The target is a four helix bundle protein from Phycisphaerales.

Target sequence: MGRLKAEFIDRVENFSHRVMDVAETLESQHRSWRIIDQMIGAGSSVGANVCESDEALSRKDFAKGLGIALKELGEARYWLRFVVRRRWLPSRRLDLLQKEAIEIKRILGAMVTRTNRNSKAVR

Starting nanobody binder, numbered sequentially along the chain like the target: QVQLVESGGGLVQPGRSLRLSCAASGYILEYFLTAWYRQAPGKQRELVASITSFGNTDYADSVKGRFTISRDNGKNTVYLQMNSLKPEDTAVYYCNVGVDRYWGQGTQVTVSS

The predicted pose of the binder on its target:
Amino acid sequence: MGRLKAEFIDRVENFSHRVMDVAETLESQHRSWRIIDQMIGAGSSVGANVCESDEALSRKDFAKGLGIALKELGEARYWLRFVVRRRWLPSRRLDLLQKEAIEIKRILGAMVTRTNRNSKAVR
Amino acid sequence: QVQLVESGGGLVQPGRSLRLSCAASGYILEYFLTAWYRQAPGKQRELVASITSFGNTDYADSVKGRFTISRDNGKNTVYLQMNSLKPEDTAVYYCNVGVDRYWGQGTQVTVSS
């Protein structure tokens, strides 16, 4: 019904929840609440913006929403790298999540590029 | 409901091969990242191999060149071909789909002389 495959929406929502799991683990370790808060915000916003874009009424709004999700994903990826470099969690714990973030980035980027190309074309 | 069923484990001598299978129902593996993990007694679970929805594969250094992950989309099954098995490969092997979301029950691989 929306603009996105249900499987992809499920995939992105799962990613947001996996970032939340990381944040909860860091909270239990009494790590910086400011960094945890930034991670929660970025991670949850990826899923939220993709879900919102699925309901977009125009191609322009669709591409804009996915662009916002990409920016939030970039921030989430930064914080995951930060956590690994600080050795707050073992790299093996986050390796698959970081790979998933790259996969989602590639999918979202392709969608934005395709949508923007079609929006510039005079039908 | 998602189900993951691992099979193909067993007891083998060093240098031999095994092929593990992870058959999925309720989830189309082609659309998701799938991984094999292993856990030896008293150790933490470790990532062994992964295959992305685009088909890109990656391996732990300890198994590179010996193990191969692959996916058969028609059978909705992911495989781990394990060649040149060593005693340190002894572990329970787990299939994971969706980045820690769904796990199989595991299959025991024991490599001993």
């Amino acid at each position: 019904m929306g603009r996105l495959k249900a499987e992809f929406i499920d995939r992105v929502e799962n990613f947001s929840h996996r970032v939340m799991d990381v944040a909860e683990t860091l909270e239990s370790q009494h790590r910086s609440w400011r960094i945890i808060d930034q991670m929660i915000g970025a991670g949850s916003s990826v899923g939220a913006n993709v879900c919102e874009s699925d309901e977009a009424l125009s191609r322009k709004d669709f591409a804009k929403g996915l662009g916002i999700a990409l920016k939030e994903l970039g921030e989430a990826r930064y914080w995951l790298r930060f956590v690994v470099r600080r050795r707050w969690l073992p790299s093996r714990r986050l390796d698959l999540l970081q790979k998933e973030a790259i996969e989602i980035k590639r999918i979202l980027g392709a969608m934005v590029t395709r949508t923007n190309r079609n929006s510039k074309a005079v039908r | 409901q998602v189900q993951l069923v691992e099979s193909g484990g067993g007891l083998v001598q060093p240098g031999r091969s095994l092929r593990l299978s992870c058959a999925a129902s309720g989830y189309i593996l082609e659309y998701f990242l799938t991984a094999w993990y292993r856990q030896a007694p008293g150790k933490q679970r470790e990532l062994v191999a992964s295959i992305t929805s685009f088909g890109n594969t990656d391996y732990a250094d300890s198994v590179k060149g010996r193990f191969t992950i692959s996916r058969d989309n028609g059978k909705n099954t992911v495989y781990l071909q394990m060649n040149s098995l060593k005693p340190e490969d002894t572990a329970v092997y787990y299939c994971n789909v969706g980045v820690d979301r769904y796990w199989g029950q595991g299959t025991q691989v024991t490599v001993s002389s």

All structures and outcomes here are a model's predictions, plausible but unchecked by experiment.

What happens with L33I, in the binder's CDR1? Predicted affinity rises sharply, and this design becomes the incumbent, the base for further trials. Leucine lies against the target's L96, K99 and E100, and isoleucine keeps the latter two, while the backbone of binder V99 gains a hydrogen bond to target N14. Branching nearer the backbone may seat the loops better.

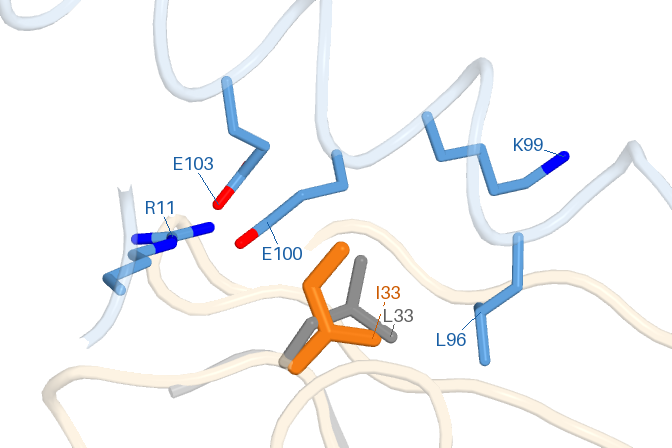
L33I near target L96, K99 and E100, with the old side chain gray, the new one orange and target residues blue. Each close-up shows one of several predicted models, with close polar atoms joined by dashes; the discussion ignores those that don't recur across predictions.

How does A35I fare, in the same loop? It underperforms badly in silico and is dropped. Alanine only grazes target L96, and with isoleucine the model finds no reliable binding arrangement. A light contact need not mean there is room to grow.

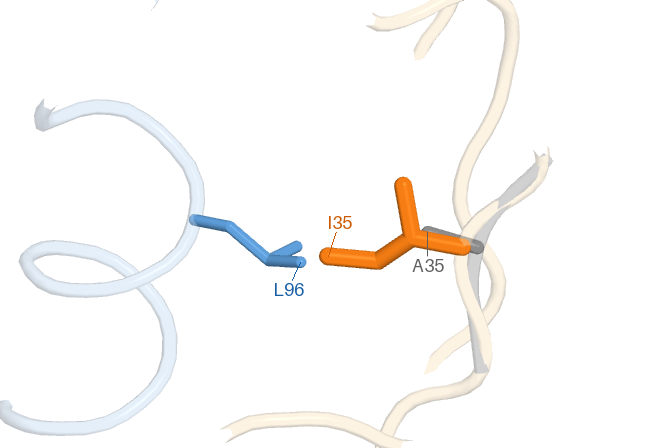
A35I overlaid on the earlier design's pose, beside target L96.

What does F32L do in CDR1? Predicted binding is much weaker, so phenylalanine stays. Its ring rests on target E7 and R11, whereas leucine reaches only R11, and the neighboring binder Y31 also loses its packing against E7. A broad, flat ring seems suited to covering these long, charged side chains.

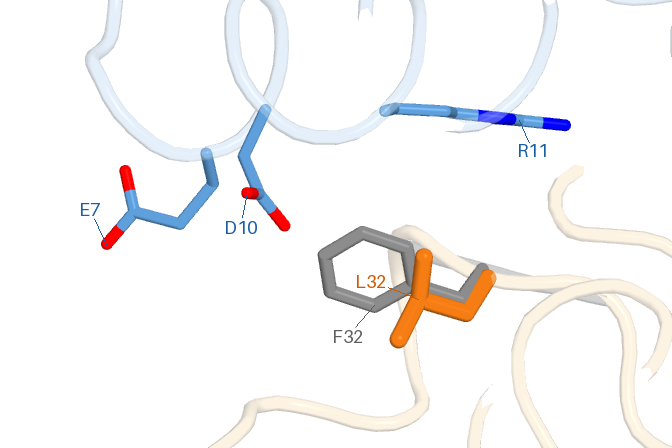
F32L with target E7, D10 and R11.

What comes of pairing G98A and R101N in CDR3? The pair is computed to be highly unfavorable and is discarded. In the incumbent, the glycine backbone hydrogen-bonds to target N14, while the arginine lies against N14 and forms a salt bridge with target D10. The variant has no dependable pose. Lost charge or lost flexibility could be responsible, but this trial cannot separate them.

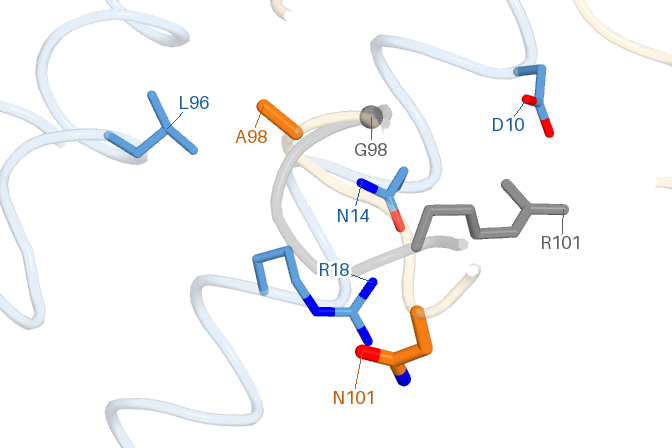
G98A and R101N overlaid on the earlier design's pose, near target D10, N14 and R18.

How does the complex respond to T52Y in CDR2? The replacement is predicted to destabilize it severely, and threonine remains. Threonine both touches and hydrogen-bonds to target E103. Tyrosine lies against target K99 and E103 without that bond, and binder I33 loses K99 while binder V99 loses its bond to target N14. The ring probably displaces its neighbors, even though it also ends a close approach between two negative charges, binder D58 and target D95.

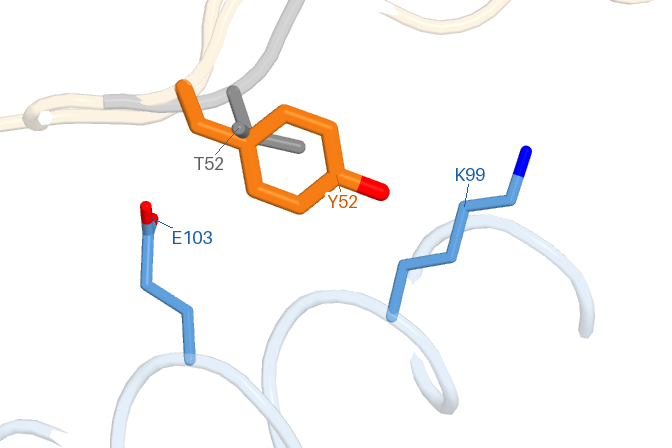
T52Y with target K99 and E103.

What about A35M, back in CDR1? Predicted affinity falls steeply, and alanine is kept. Methionine is unbranched and flexible, yet like isoleucine it yields no trustworthy pose. Together, the two trials suggest that the space beside target L96 takes only a small side chain.

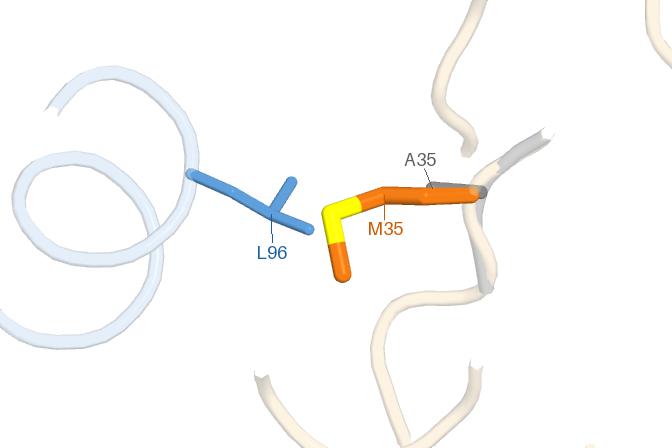
A35M overlaid on the earlier design's pose, beside target L96.

Where do I28T and T34N, both in CDR1, take the design? It outperforms the incumbent in silico, and both replacements carry forward. Isoleucine at 28 only brushes target E7, whereas threonine hydrogen-bonds to it through the backbone. Position 34 has no consistent target contact before or after. A polar residue plausibly suits the spot beside a glutamate, but neither replacement can be credited alone.

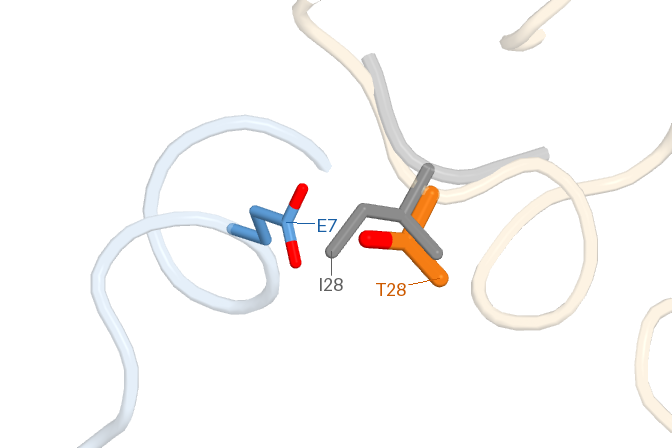
I28T beside target E7.

What does I33L, restoring the starting residue, do in this setting? Predicted binding is far weaker, and isoleucine holds its place. Leucine touches target L96 and K99, trading away isoleucine's contact with E100. Since leucine did reach E100 in the starting design, that loss cannot explain both comparisons. The preference more likely reflects side-chain shape, as the two residues are equal in size.

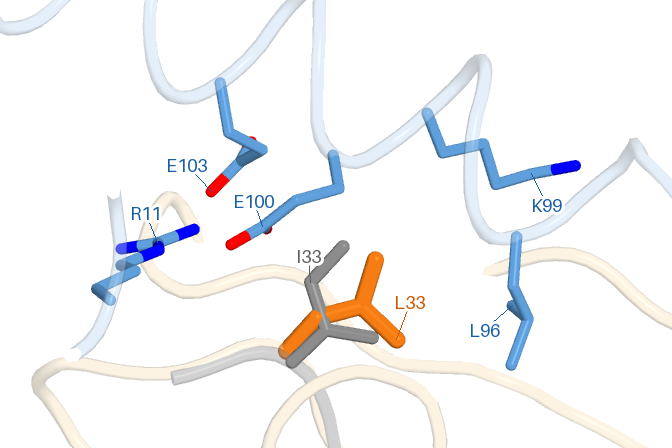
I33L with target L96, K99 and E100.

What is the effect of Y27F in CDR1 with N96S in CDR3? Predicted affinity is essentially unchanged, and neither is adopted. Removing the tyrosine hydroxyl removes a hydrogen bond to target D10, serine gives up asparagine's faint contact with target L96, and binder T28 loses its bond to target E7. These contacts may contribute little, unless the two replacements offset each other.

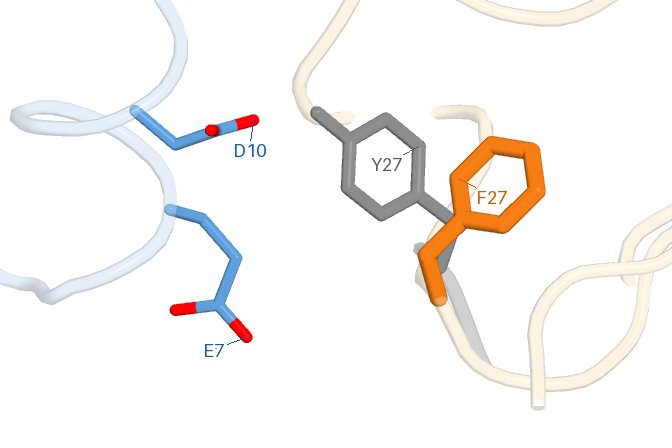
Y27F near target E7 and D10.

How does G98N play out in CDR3? It is computed to be favorable and gives a new incumbent. Asparagine retains glycine's backbone bond to target N14 and adds side-chain hydrogen bonding and packing there. Amides can both donate and accept hydrogen bonds, which probably makes these two good partners. Elsewhere, binder T28 adds a bond to target E7, and binder V99 shifts from target L96 to R18.

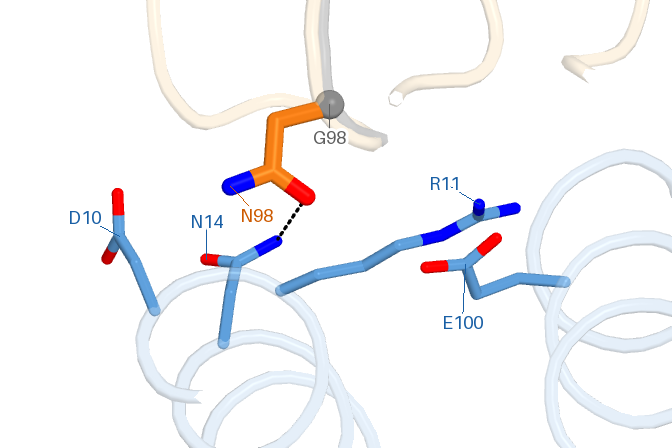
G98N with target D10, R11 and N14.

What follows from F32V in CDR1? Predicted affinity falls, so the replacement is set aside. Like leucine, valine keeps target R11 but misses E7, and binder T28 loses its bonds to E7 too. New contacts elsewhere, including a hydrogen bond from binder N98 to target D10, apparently do not compensate for the missing ring.

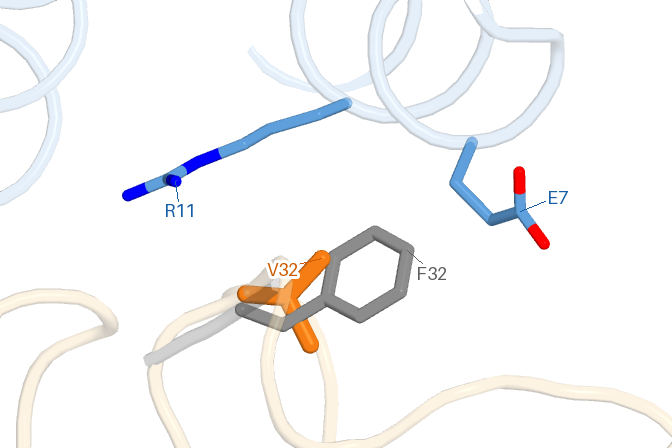
F32V with target E7 and R11.

What does S50T bring to CDR2? The design performs about the same in silico, and serine stays. Serine only skims target L96 and K99. Threonine, larger by a methyl group, settles against L96, which binder V99 also regains. This extra packing seems tolerated but earns no clear advantage.

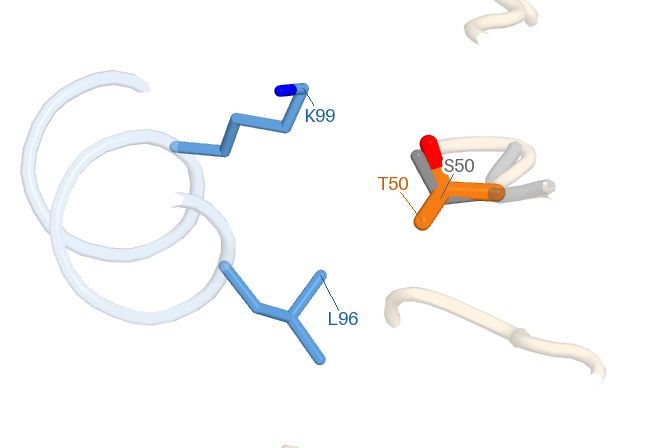
S50T with target L96 and K99.

How does S53Y, also in CDR2, compare? It is predicted to destabilize the complex greatly and is not kept. Serine's hydroxyl hydrogen-bonds to target R11 and E103, linking opposite charges. Tyrosine preserves only the backbone bond to E103 and leans on target I107. Its own hydroxyl presumably sits too far out, and the hydrophobic contact appears a poor exchange.

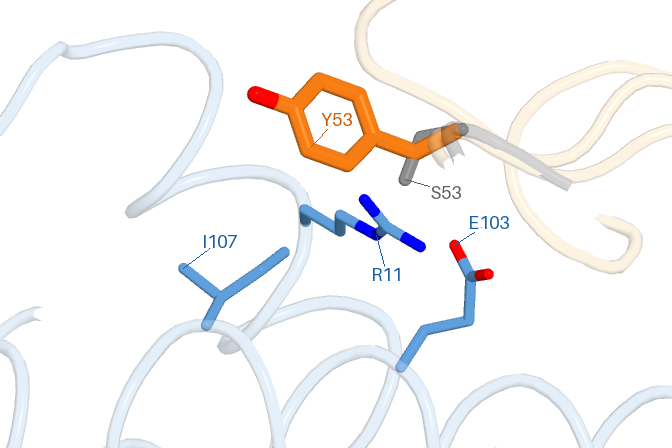
S53Y with target R11, E103 and I107.

What happens with N98K in CDR3? The variant underperforms by a wide margin in silico, leaving asparagine in place. The amide's close fit with target N14 gives way to a complex the model cannot position reliably. Lysine may be too long here, and its positive charge may sit poorly near target R11.

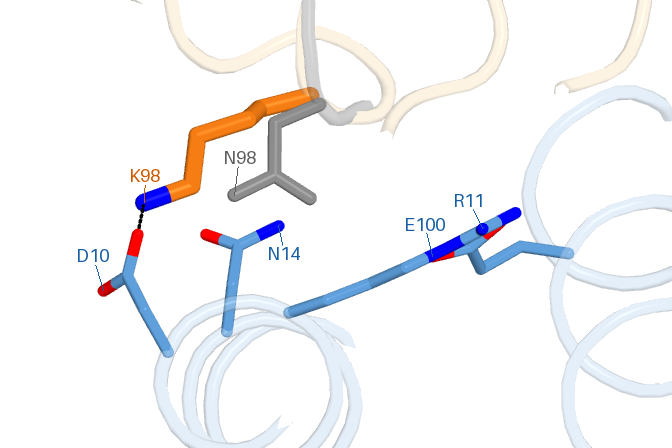
N98K with target D10, R11 and N14.

And what of N98Y together with R101M, in the same loop? Predicted binding is much weaker, and both are rejected. Tyrosine spreads over target D10, R11 and N14 and hydrogen-bonds to the backbone of the first two, but loses asparagine's side-chain bond to N14. Methionine still touches N14 but cannot form arginine's salt bridge with D10. Binder T28 and V99 also lose their bonds to target E7 and N14, respectively. Broader contact does not rescue the pair, and the blame cannot be divided.

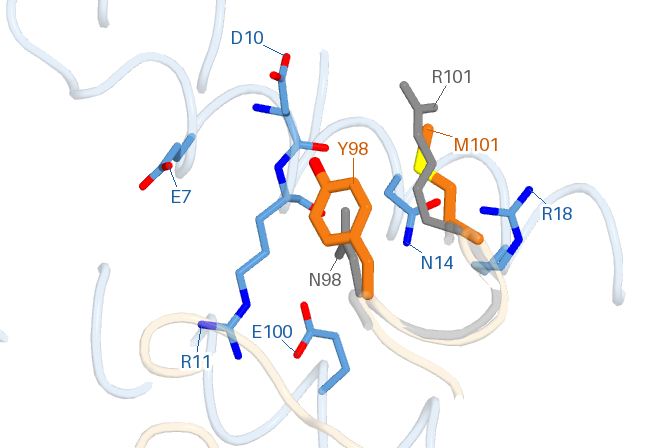
N98Y and R101M with target D10, R11 and N14.

What does R101K do in CDR3? It is computed to be roughly neutral, so arginine is retained. Lysine reproduces both the salt bridge with target D10 and the contact with N14. This suggests that a long, positively charged side chain is what counts, rather than arginine in particular.

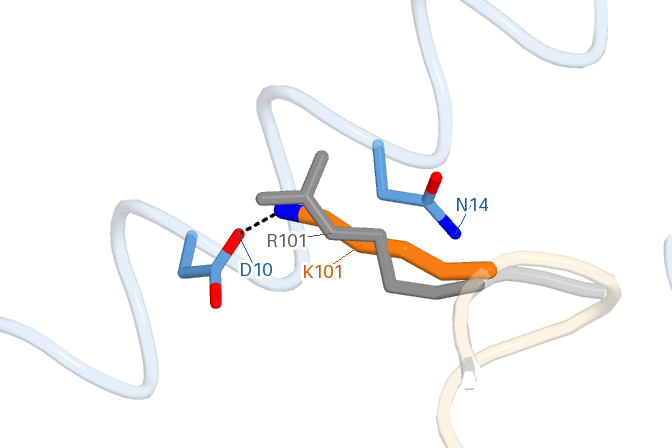
R101K with target D10 and N14.

How does S50K fare in CDR2? Predicted affinity falls sharply, and the incumbent stands. Where serine lightly touches target L96 and K99, lysine leaves no credible pose. Since threonine is tolerated, crowding or repulsion from target K99 is a reasonable guess, despite the acidic target D95 nearby.

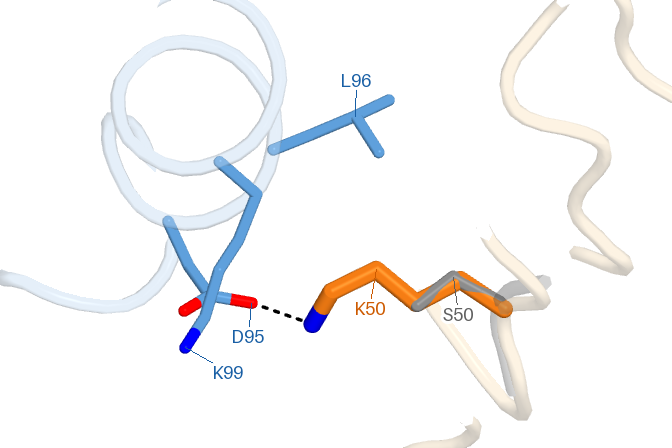
S50K with target D95, L96 and K99.

What results from F32Y in CDR1? Predicted binding stays about level, and phenylalanine remains. Tyrosine keeps the ring's contacts with target E7 and R11, and also touches and hydrogen-bonds to D10. Meanwhile, binder T28 loses its bonds to target E7, and binder Y31 its bond to target K5. Gains and losses may cancel, but either aromatic ring serves better than leucine or valine.

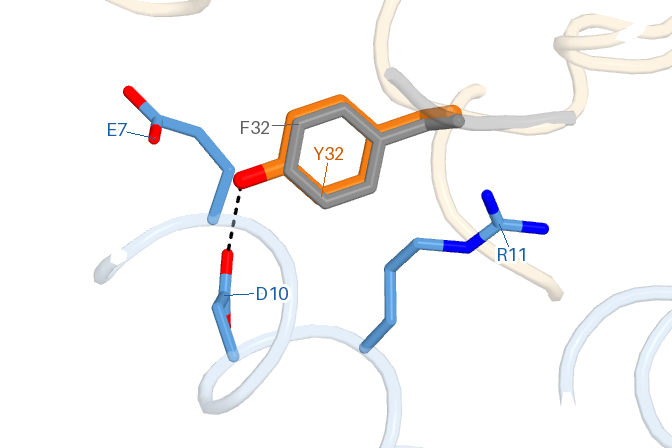
F32Y with target E7, D10 and R11.

The best design overall carries I28T, L33I, T34N and G98N. It far outperforms the starting nanobody in silico, and its interface is modelled with confidence.

Final sequence: QVQLVESGGGLVQPGRSLRLSCAASGYTLEYFINAWYRQAPGKQRELVASITSFGNTDYADSVKGRFTISRDNGKNTVYLQMNSLKPEDTAVYYCNVNVDRYWGQGTQVTVSS

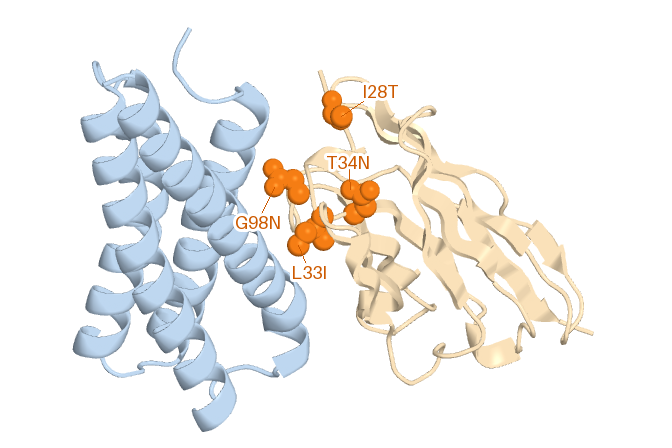
The whole final complex, with the target pale blue, the binder pale orange and side chains that differ from the start as orange spheres.

The predictions favor a binder that meets this largely charged, helical surface with closely fitted side chains. Around target E7, D10 and R11, they favor an aromatic ring at binder position 32 and arginine or lysine at 101 to pair with D10. Threonine at 28 bonds to E7, though its benefit is seen only alongside N34. Target N14 is best matched by asparagine at binder position 98, with binder V99 adding a backbone bond and resting against target R18 and E100.

Across target L96, K99 and E100, the preferred residue at binder position 33 is isoleucine, with alanine at 35 and serine or threonine at 50. Target E103 calls for the short hydroxyl side chains of binder T52 and S53. Binder Y37 on target L96, F54 on target E103, R106 and I107, and D58 paired with target K99 also support the modelled interface, but are never varied.

The predictions argue against bulk at binder positions 35, 52 and 53, lysine at 50 or 98, leucine at 33, and trading the ring at 32 for an aliphatic side chain. Removing the charge at 101 also looks risky, although it is tried only in combination. Added contact is no assurance of stronger predicted binding, especially when it costs well-placed hydrogen bonds.